The target was PTS sugar transporter subunit IIA from Salinivibrio.

Target sequence: MVVDIEHGKLIVTAHEVVIQLPAMKLSMQVQSDSLQIIADANVLVADAGDVRWSLPLSAQHIALISDMTGIQPQ

Starting minibinder sequence: HNLNLPVKASLVMTNDEYYIAEKPIPVKEENVIARASYKGIELIVFQEKKTGYFYLSIIKDGKEYLLELVTEGSKPKGEKGKLNIVFSSYEQ

Folding the sequences together gives this model.
Amino acid sequence: MVVDIEHGKLIVTAHEVVIQLPAMKLSMQVQSDSLQIIADANVLVADAGDVRWSLPLSAQHIALISDMTGIQPQ
Amino acid sequence: HNLNLPVKASLVMTNDEYYIAEKPIPVKEENVIARASYKGIELIVFQEKKTGYFYLSIIKDGKEYLLELVTEGSKPKGEKGKLNIVFSSYEQ
Repeated sequence: MVVDIEHGKLIVTAHEVVIQLPAMKLSMQVQSDSLQIIADANVLVADAGDVRWSLPLSAQHIALISDMTGIQPQ
Repeated sequence: HNLNLPVKASLVMTNDEYYIAEKPIPVKEENVIARASYKGIELIVFQEKKTGYFYLSIIKDGKEYLLELVTEGSKPKGEKGKLNIVFSSYEQ
């Protein structure tokens, strides 16, 4: 599923989340196995050892990611 | 980027070179878009609210230094180093 977000696109599958922010020439990706959702702060977290990133999103987009990946918020 | 190995997570910017500013400039938390780390290198992506412009800073010694793009016809004042942003973690 591809969804427009502020300044880019959110691409969500059961196995992977990709965020593209073209204005910054930035692409962020995480496999669902390395994905965390922090419900308190509406933050998407990738944690894959050597690489970590965090991205705040709207509550709507956080819920979409949780539904599509099956990853429950913490 | 190795196409034969599964990528667990990545953060990639297609710009090749940045210069680290000579002086730190604190980043306002409300402007932060994303944070990333790779092997001890910490980045902050942020948007200035007034202009809507996007910026990158690296954390060095607990302080936030702006990364300035190398573009044709312009040079940042602090030519201290260059950084290519390709953070990837592969399944081992």

All structures and binding changes described here were predicted by computation rather than measured.

## Variant 1: position 12

Mutating the binder's valine 12 to leucine was predicted to destabilize the complex. In the binder's first strand, either residue paired with target Ser27 through backbone hydrogen bonding. Valine's branched beta carbon favors an extended backbone, so it may have supported that pairing better. The starting sequence remained the working design.

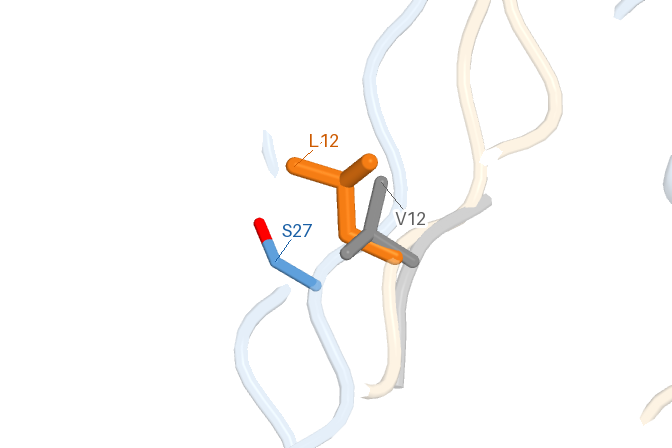
Valine 12 to leucine beside target Ser27, with the old side chain in gray, the new one in orange and the target in blue. Only one of the repeated predictions is pictured each time, with dashes for its possible hydrogen bonds; the text counts only contacts that most of the models share.

## Variant 2: position 9

The alanine 9 to asparagine variant was expected to bind far less avidly than the working design. Binder Ala9, in the first strand, had rested against target Val30, whereas the variant could not be placed reliably on the target. A larger, polar side chain probably suited this nonpolar spot poorly. Alanine was kept.

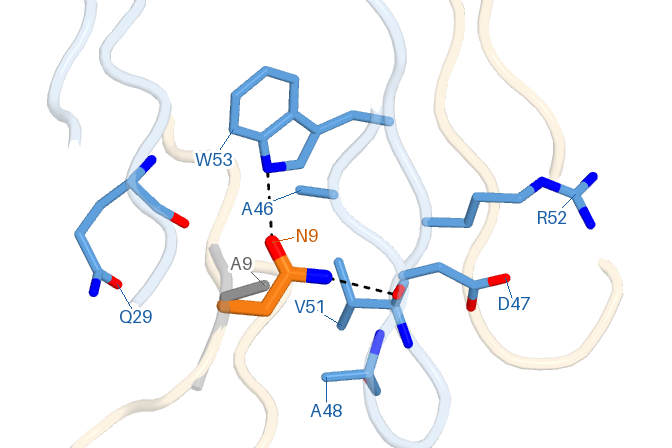
Alanine 9 to asparagine among target Gln29, Ala46, Ala48, Val51 and Trp53.

## Variant 3: positions 9 and 10

With alanine 9 to tyrosine and serine 10 to isoleucine, affinity was estimated to be far lower than that of the working design. Binder Ala9 had touched target Val30, and binder Ser10 had hydrogen-bonded to target Gln29 and Trp53. Again no trustworthy bound arrangement emerged. Crowding at position 9 was plausible, but neither mutation was tested alone, and both were dropped.

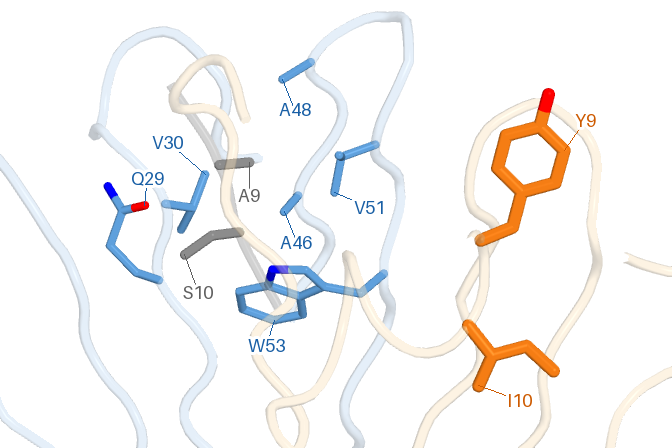
Alanine 9 to tyrosine and serine 10 to isoleucine, laid onto the earlier pose near target Gln29, Val30, Val51 and Trp53.

## Variant 4: position 10

Serine 10 to leucine greatly stabilized the modelled complex. Leucine gave up serine's side-chain hydrogen bond to target Gln29, but its backbone still bonded to target Gln29 and Trp53. Elsewhere, binder Asn15, Ile33 and Leu69 gained contact with target Lys25, His7 and Met24, respectively, while binder Ala9 left target Val30 and binder Lys39 lost its backbone pairing with target Asp50. The benefit may have come from this wider resettling, since leucine itself added no contact. This variant became the working design.

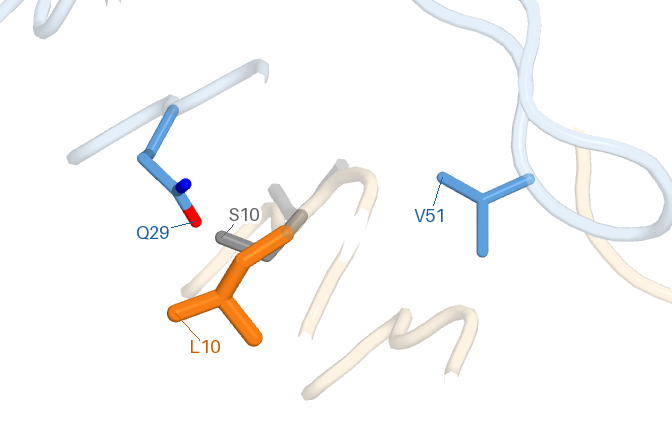
Serine 10 to leucine near target Gln29 and Val51.

## Variant 5: position 37

The serine 37 to glutamate variant was predicted to bind about as well as the working design. In the binder's third strand, both residues paired with the backbone of target Arg52. Glutamate could in principle attract that arginine, but no salt bridge appeared. Serine stayed.

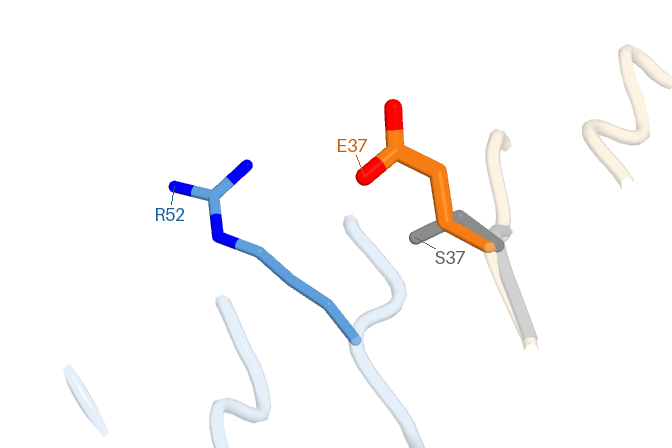
Serine 37 to glutamate beside target Arg52.

## Variant 6: position 38

For tyrosine 38 to histidine, estimated affinity was close to that of the working design. Both rings lay against target Asp50 and Val51 from the binder's third strand, suggesting that one polar aromatic could stand in for another. Binder Lys39 and Ser89 lost their packing against target Asp50 and Ala48, respectively, at no evident cost. The mutation was not carried forward.

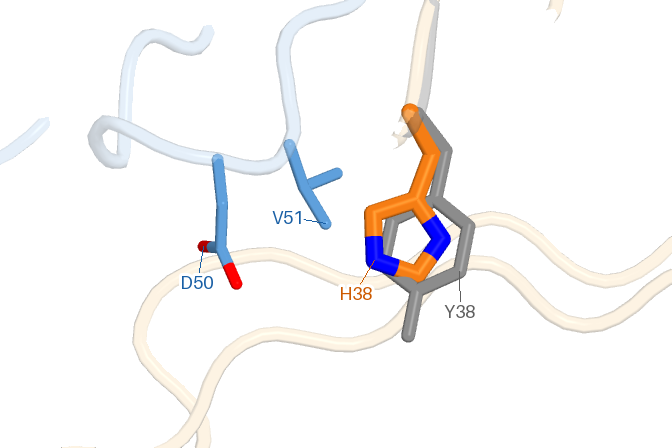
Tyrosine 38 to histidine beside target Asp50 and Val51.

## Variant 7: positions 10 and 88

Together, leucine 10 to serine and serine 88 to arginine were computed to stabilize the complex. Binder Ser10 recovered its side-chain hydrogen bond to target Gln29, and binder Ala9 met target Val30 again, although binder Val7 lost its backbone bond to target Gln31. Residue 88, in the binder's seventh strand, only grazed target Val51 before and after.

Because position 10 had reverted, this variant differed from the starting binder only by Arg88. That mutation therefore accounted for the gain over the start, though its own contacts did not explain why. This variant became the working design.

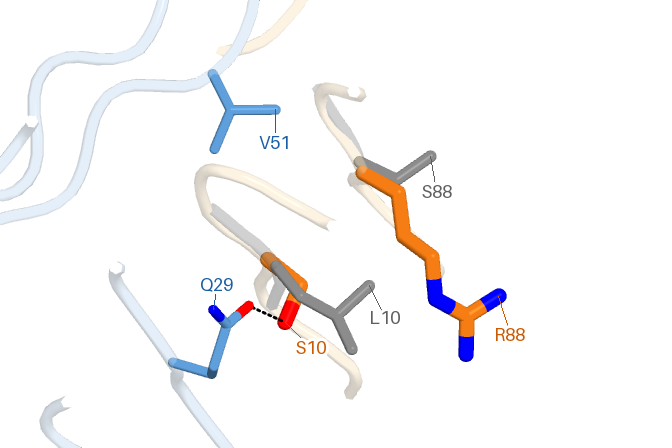
Leucine 10 to serine and serine 88 to arginine, with target Gln29 and Val51.

## Variant 8: position 11

The leucine 11 to phenylalanine variant was expected to bind more avidly than the working design. Both side chains reached from the binder's first strand to target Leu26, Met28 and Trp53. The larger aromatic ring probably filled this hydrophobic patch more completely. Binder Asn15 also gained a backbone hydrogen bond to target Lys25, while binder Ala9 lost a contact with target Val51. Phe11 joined Arg88 in the working design.

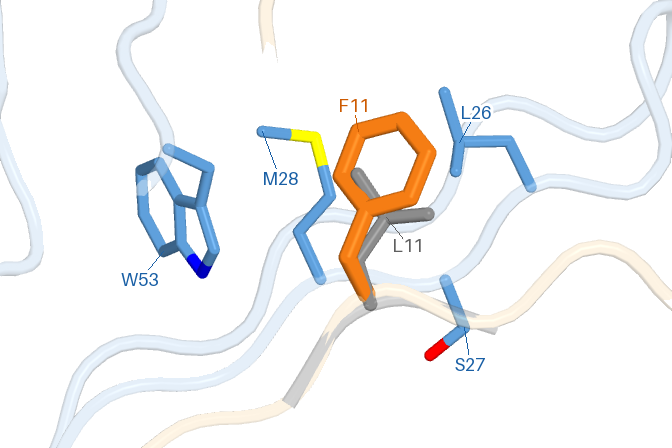
Leucine 11 to phenylalanine among target Leu26, Ser27, Met28 and Trp53.

## Variant 9: positions 8 and 14

With lysine 8 to methionine and threonine 14 to tyrosine, affinity was estimated to be lower than that of the working design. These first-strand positions kept their backbone pairing with target Gln31 and Lys25, respectively, and residue 8 still touched target Ala48. Binder Asn15 lost its bond to target Lys25, though binder Glu91 also escaped the nearby like charge of target Asp33. These mixed changes singled out neither mutation, and both were discarded.

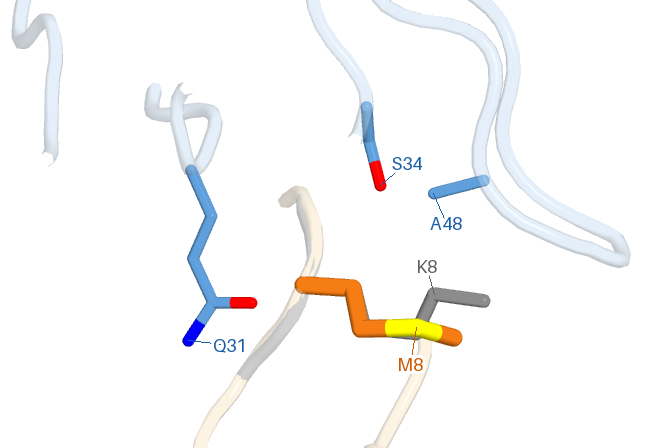
Lysine 8 to methionine near target Gln31, Ser34 and Ala48.

## Variant 10: positions 6 and 13

Combining proline 6 to lysine with methionine 13 to leucine destabilized the predicted complex. Binder residue 6, in a loop, merely brushed target Gln31 in either form, and binder residue 13 stayed against target Leu26. Binder Asp16 gained a salt bridge to target Lys25, but binder Asn15 lost its bond to that lysine. Losing proline's rigidity or methionine's reach could have mattered, and the two could not be separated. Neither mutation was retained.

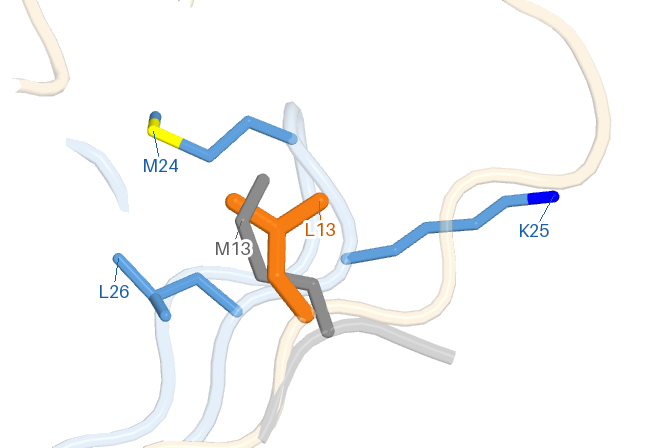
Methionine 13 to leucine near target Met24, Lys25 and Leu26.

## Variant 11: position 16

The aspartate 16 to valine variant was modelled as binding about as well as the working design. Asp16, in the binder's second strand, had leaned against target Lys25, whereas valine only skimmed target Met24 and Lys25. Binder Met13 gained contact with target Met24, which may have compensated. Aspartate remained in place.

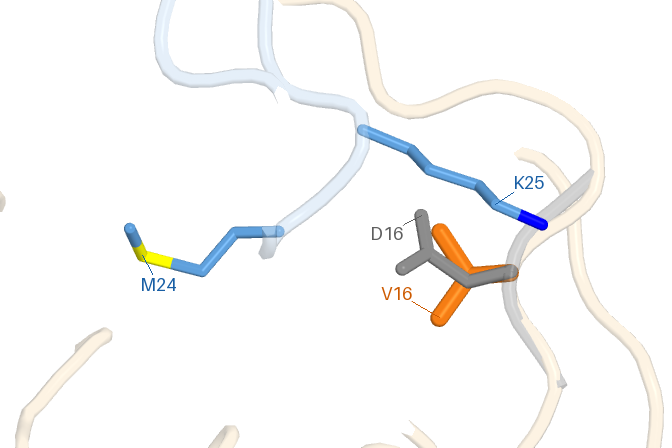
Aspartate 16 to valine near target Met24 and Lys25.

## Variant 12: position 12

For valine 12 to aspartate, estimated affinity fell far below that of the working design. The binder shifted, so that its residue 12 paired with target Lys25 instead of Ser27, and binder Pro6 replaced Lys8 opposite target Gln31. Aspartate is a poor strand former and may have let the pairing slip out of register. As with leucine here, the result suggested a need for valine's strand preference, and valine was kept.

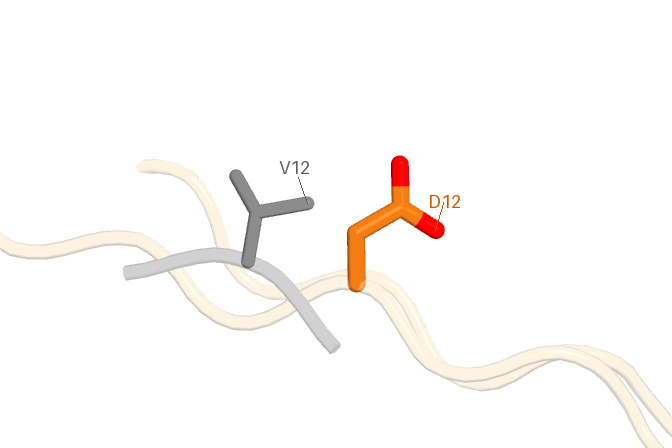
Valine 12 to aspartate, with the old binder laid onto the new pose.

## Variant 13: position 38

Tyrosine 38 to phenylalanine was predicted to destabilize the complex. The ring still met target Asp50 and Val51, but binder Asn15 and Asp16 lost their contacts with target Lys25. Since histidine had been tolerated in an earlier working design, a polar group on the ring may have suited this site, although no hydrogen bond from it to the target was seen. Tyrosine stayed.

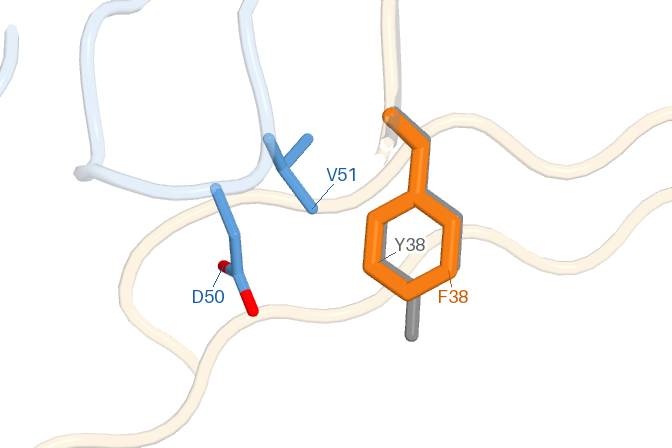
Tyrosine 38 to phenylalanine beside target Asp50 and Val51.

## Variant 14: position 10

The serine 10 to asparagine variant was expected to bind less avidly than the working design. Asparagine preserved serine's bonds to target Gln29 and Trp53 and engaged Gln29 more extensively, while binder Asn15 lost its bond to target Lys25. The local contacts did not explain the decline, a reminder that added hydrogen bonding need not help. Serine was retained.

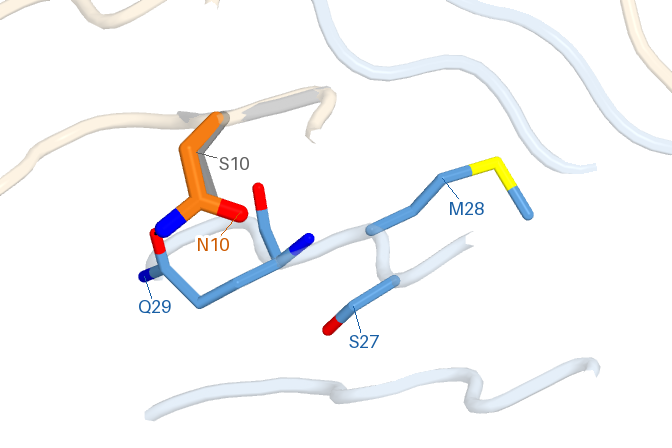
Serine 10 to asparagine alongside target Ser27, Met28 and Gln29.

## Variant 15: positions 7 and 88

With valine 7 to arginine and arginine 88 to serine, affinity was estimated to be much lower than that of the working design. Arg7, in a binder loop, kept the backbone bond to target Gln29 and added one to target Gln31, while binder residue 88 still hardly reached target Val51. Binder Asn15 and Asp16 disengaged from target Lys25. The result agreed with the earlier benefit of Arg88, but Arg7 could also have contributed. Both mutations were dropped.

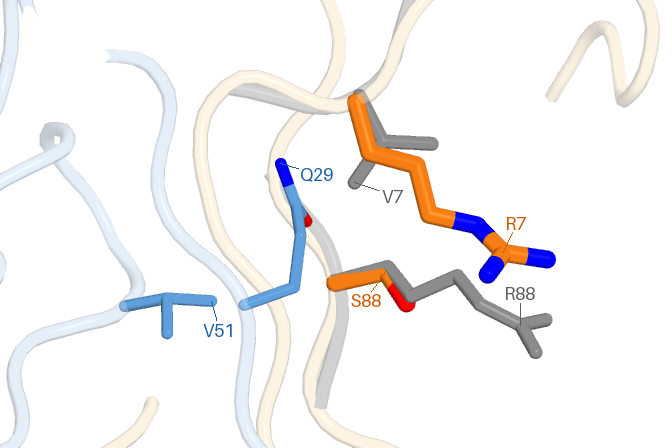
Valine 7 to arginine and arginine 88 to serine, with target Gln29 and Val51.

## Variant 16: position 37

Serine 37 to methionine destabilized the modelled complex. Backbone pairing with target Arg52 survived, but binder Asn15, Ala36 and Gln47 lost contacts with target Lys25, Trp53 and His7, respectively. Glutamate had been tolerated here, so methionine's nonpolar character seemed a likelier cause than its length. The working design was unchanged.

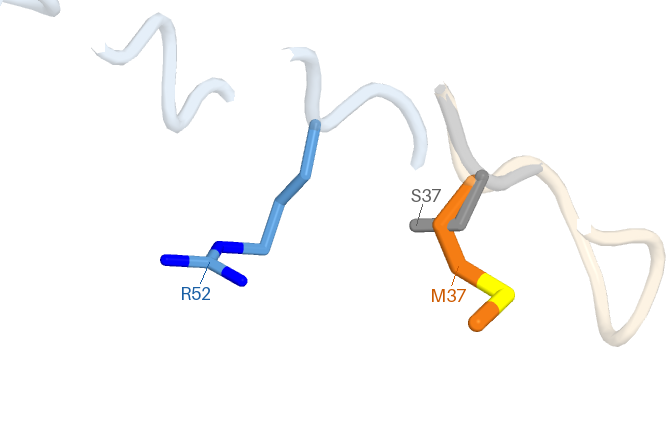
Serine 37 to methionine beside target Arg52.

## Variant 17: positions 13 and 37

The variant combining methionine 13 to valine with serine 37 to tyrosine was predicted to bind far less avidly than the working design. Binder Met13 had nestled against target Leu26, which the shorter valine scarcely reached. Binder Tyr37 kept the backbone pairing with target Arg52 and added packing against it, but binder Ile33 and Gln47 lost contact with target His7, and binder Asn15 with target Lys25. Either mutation could have been responsible, and neither was kept.

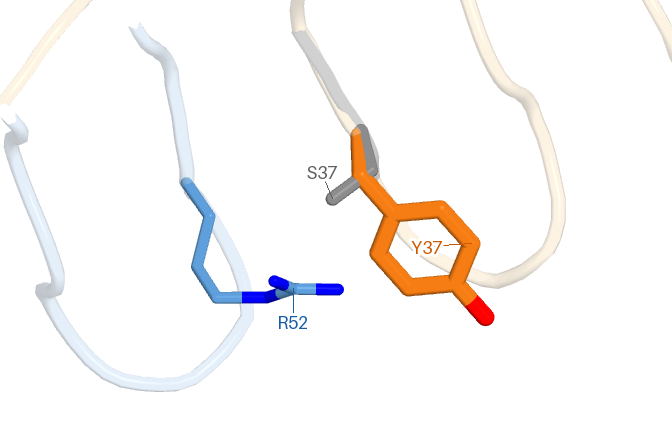
Serine 37 to tyrosine beside target Arg52.

## The final design and the target's preferences

The best design overall was variant 8, which carried leucine 11 to phenylalanine and serine 88 to arginine. It had a confidently modelled interface and was predicted to bind far better than the start.

Final sequence: HNLNLPVKASFVMTNDEYYIAEKPIPVKEENVIARASYKGIELIVFQEKKTGYFYLSIIKDGKEYLLELVTEGSKPKGEKGKLNIVFRSYEQ

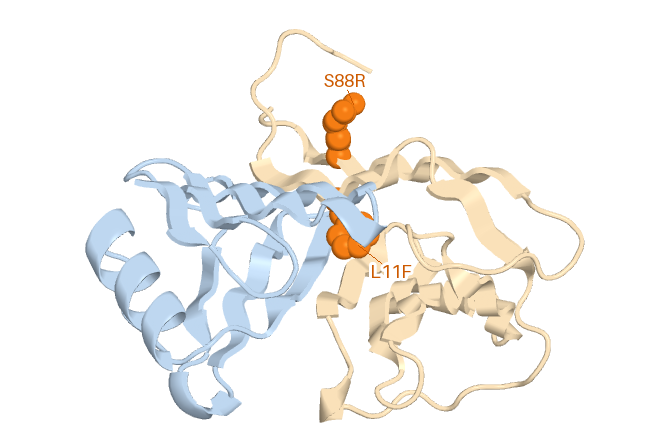
The whole final complex, with the target in pale blue, the binder in pale orange and binder Phe11 and Arg88 as orange spheres.

The predictions favored an interface built on backbone pairing, with binder residues 8, 10, 12 and 14 opposite target Gln31, Gln29, Ser27 and Lys25, and binder residues 35 and 37 opposite target Ser54 and Arg52. In the binder's first strand, they favored a small Ala9 against target Val30, a strand-forming Val12 and an aromatic Phe11 on target Leu26, Met28 and Trp53. Binder Met13 also covered target Leu26, though it was never changed alone. Elsewhere on the binder, they favored a polar residue at 37, a polar aromatic at 38 and, for reasons the contacts left open, arginine at 88. At position 10, leucine outperformed serine alongside Ser88 but was never tried with Arg88.

The predictions argued against leucine or aspartate at binder position 12, asparagine at 10, methionine at 37, phenylalanine at 38, and asparagine or probably other bulky side chains at 9.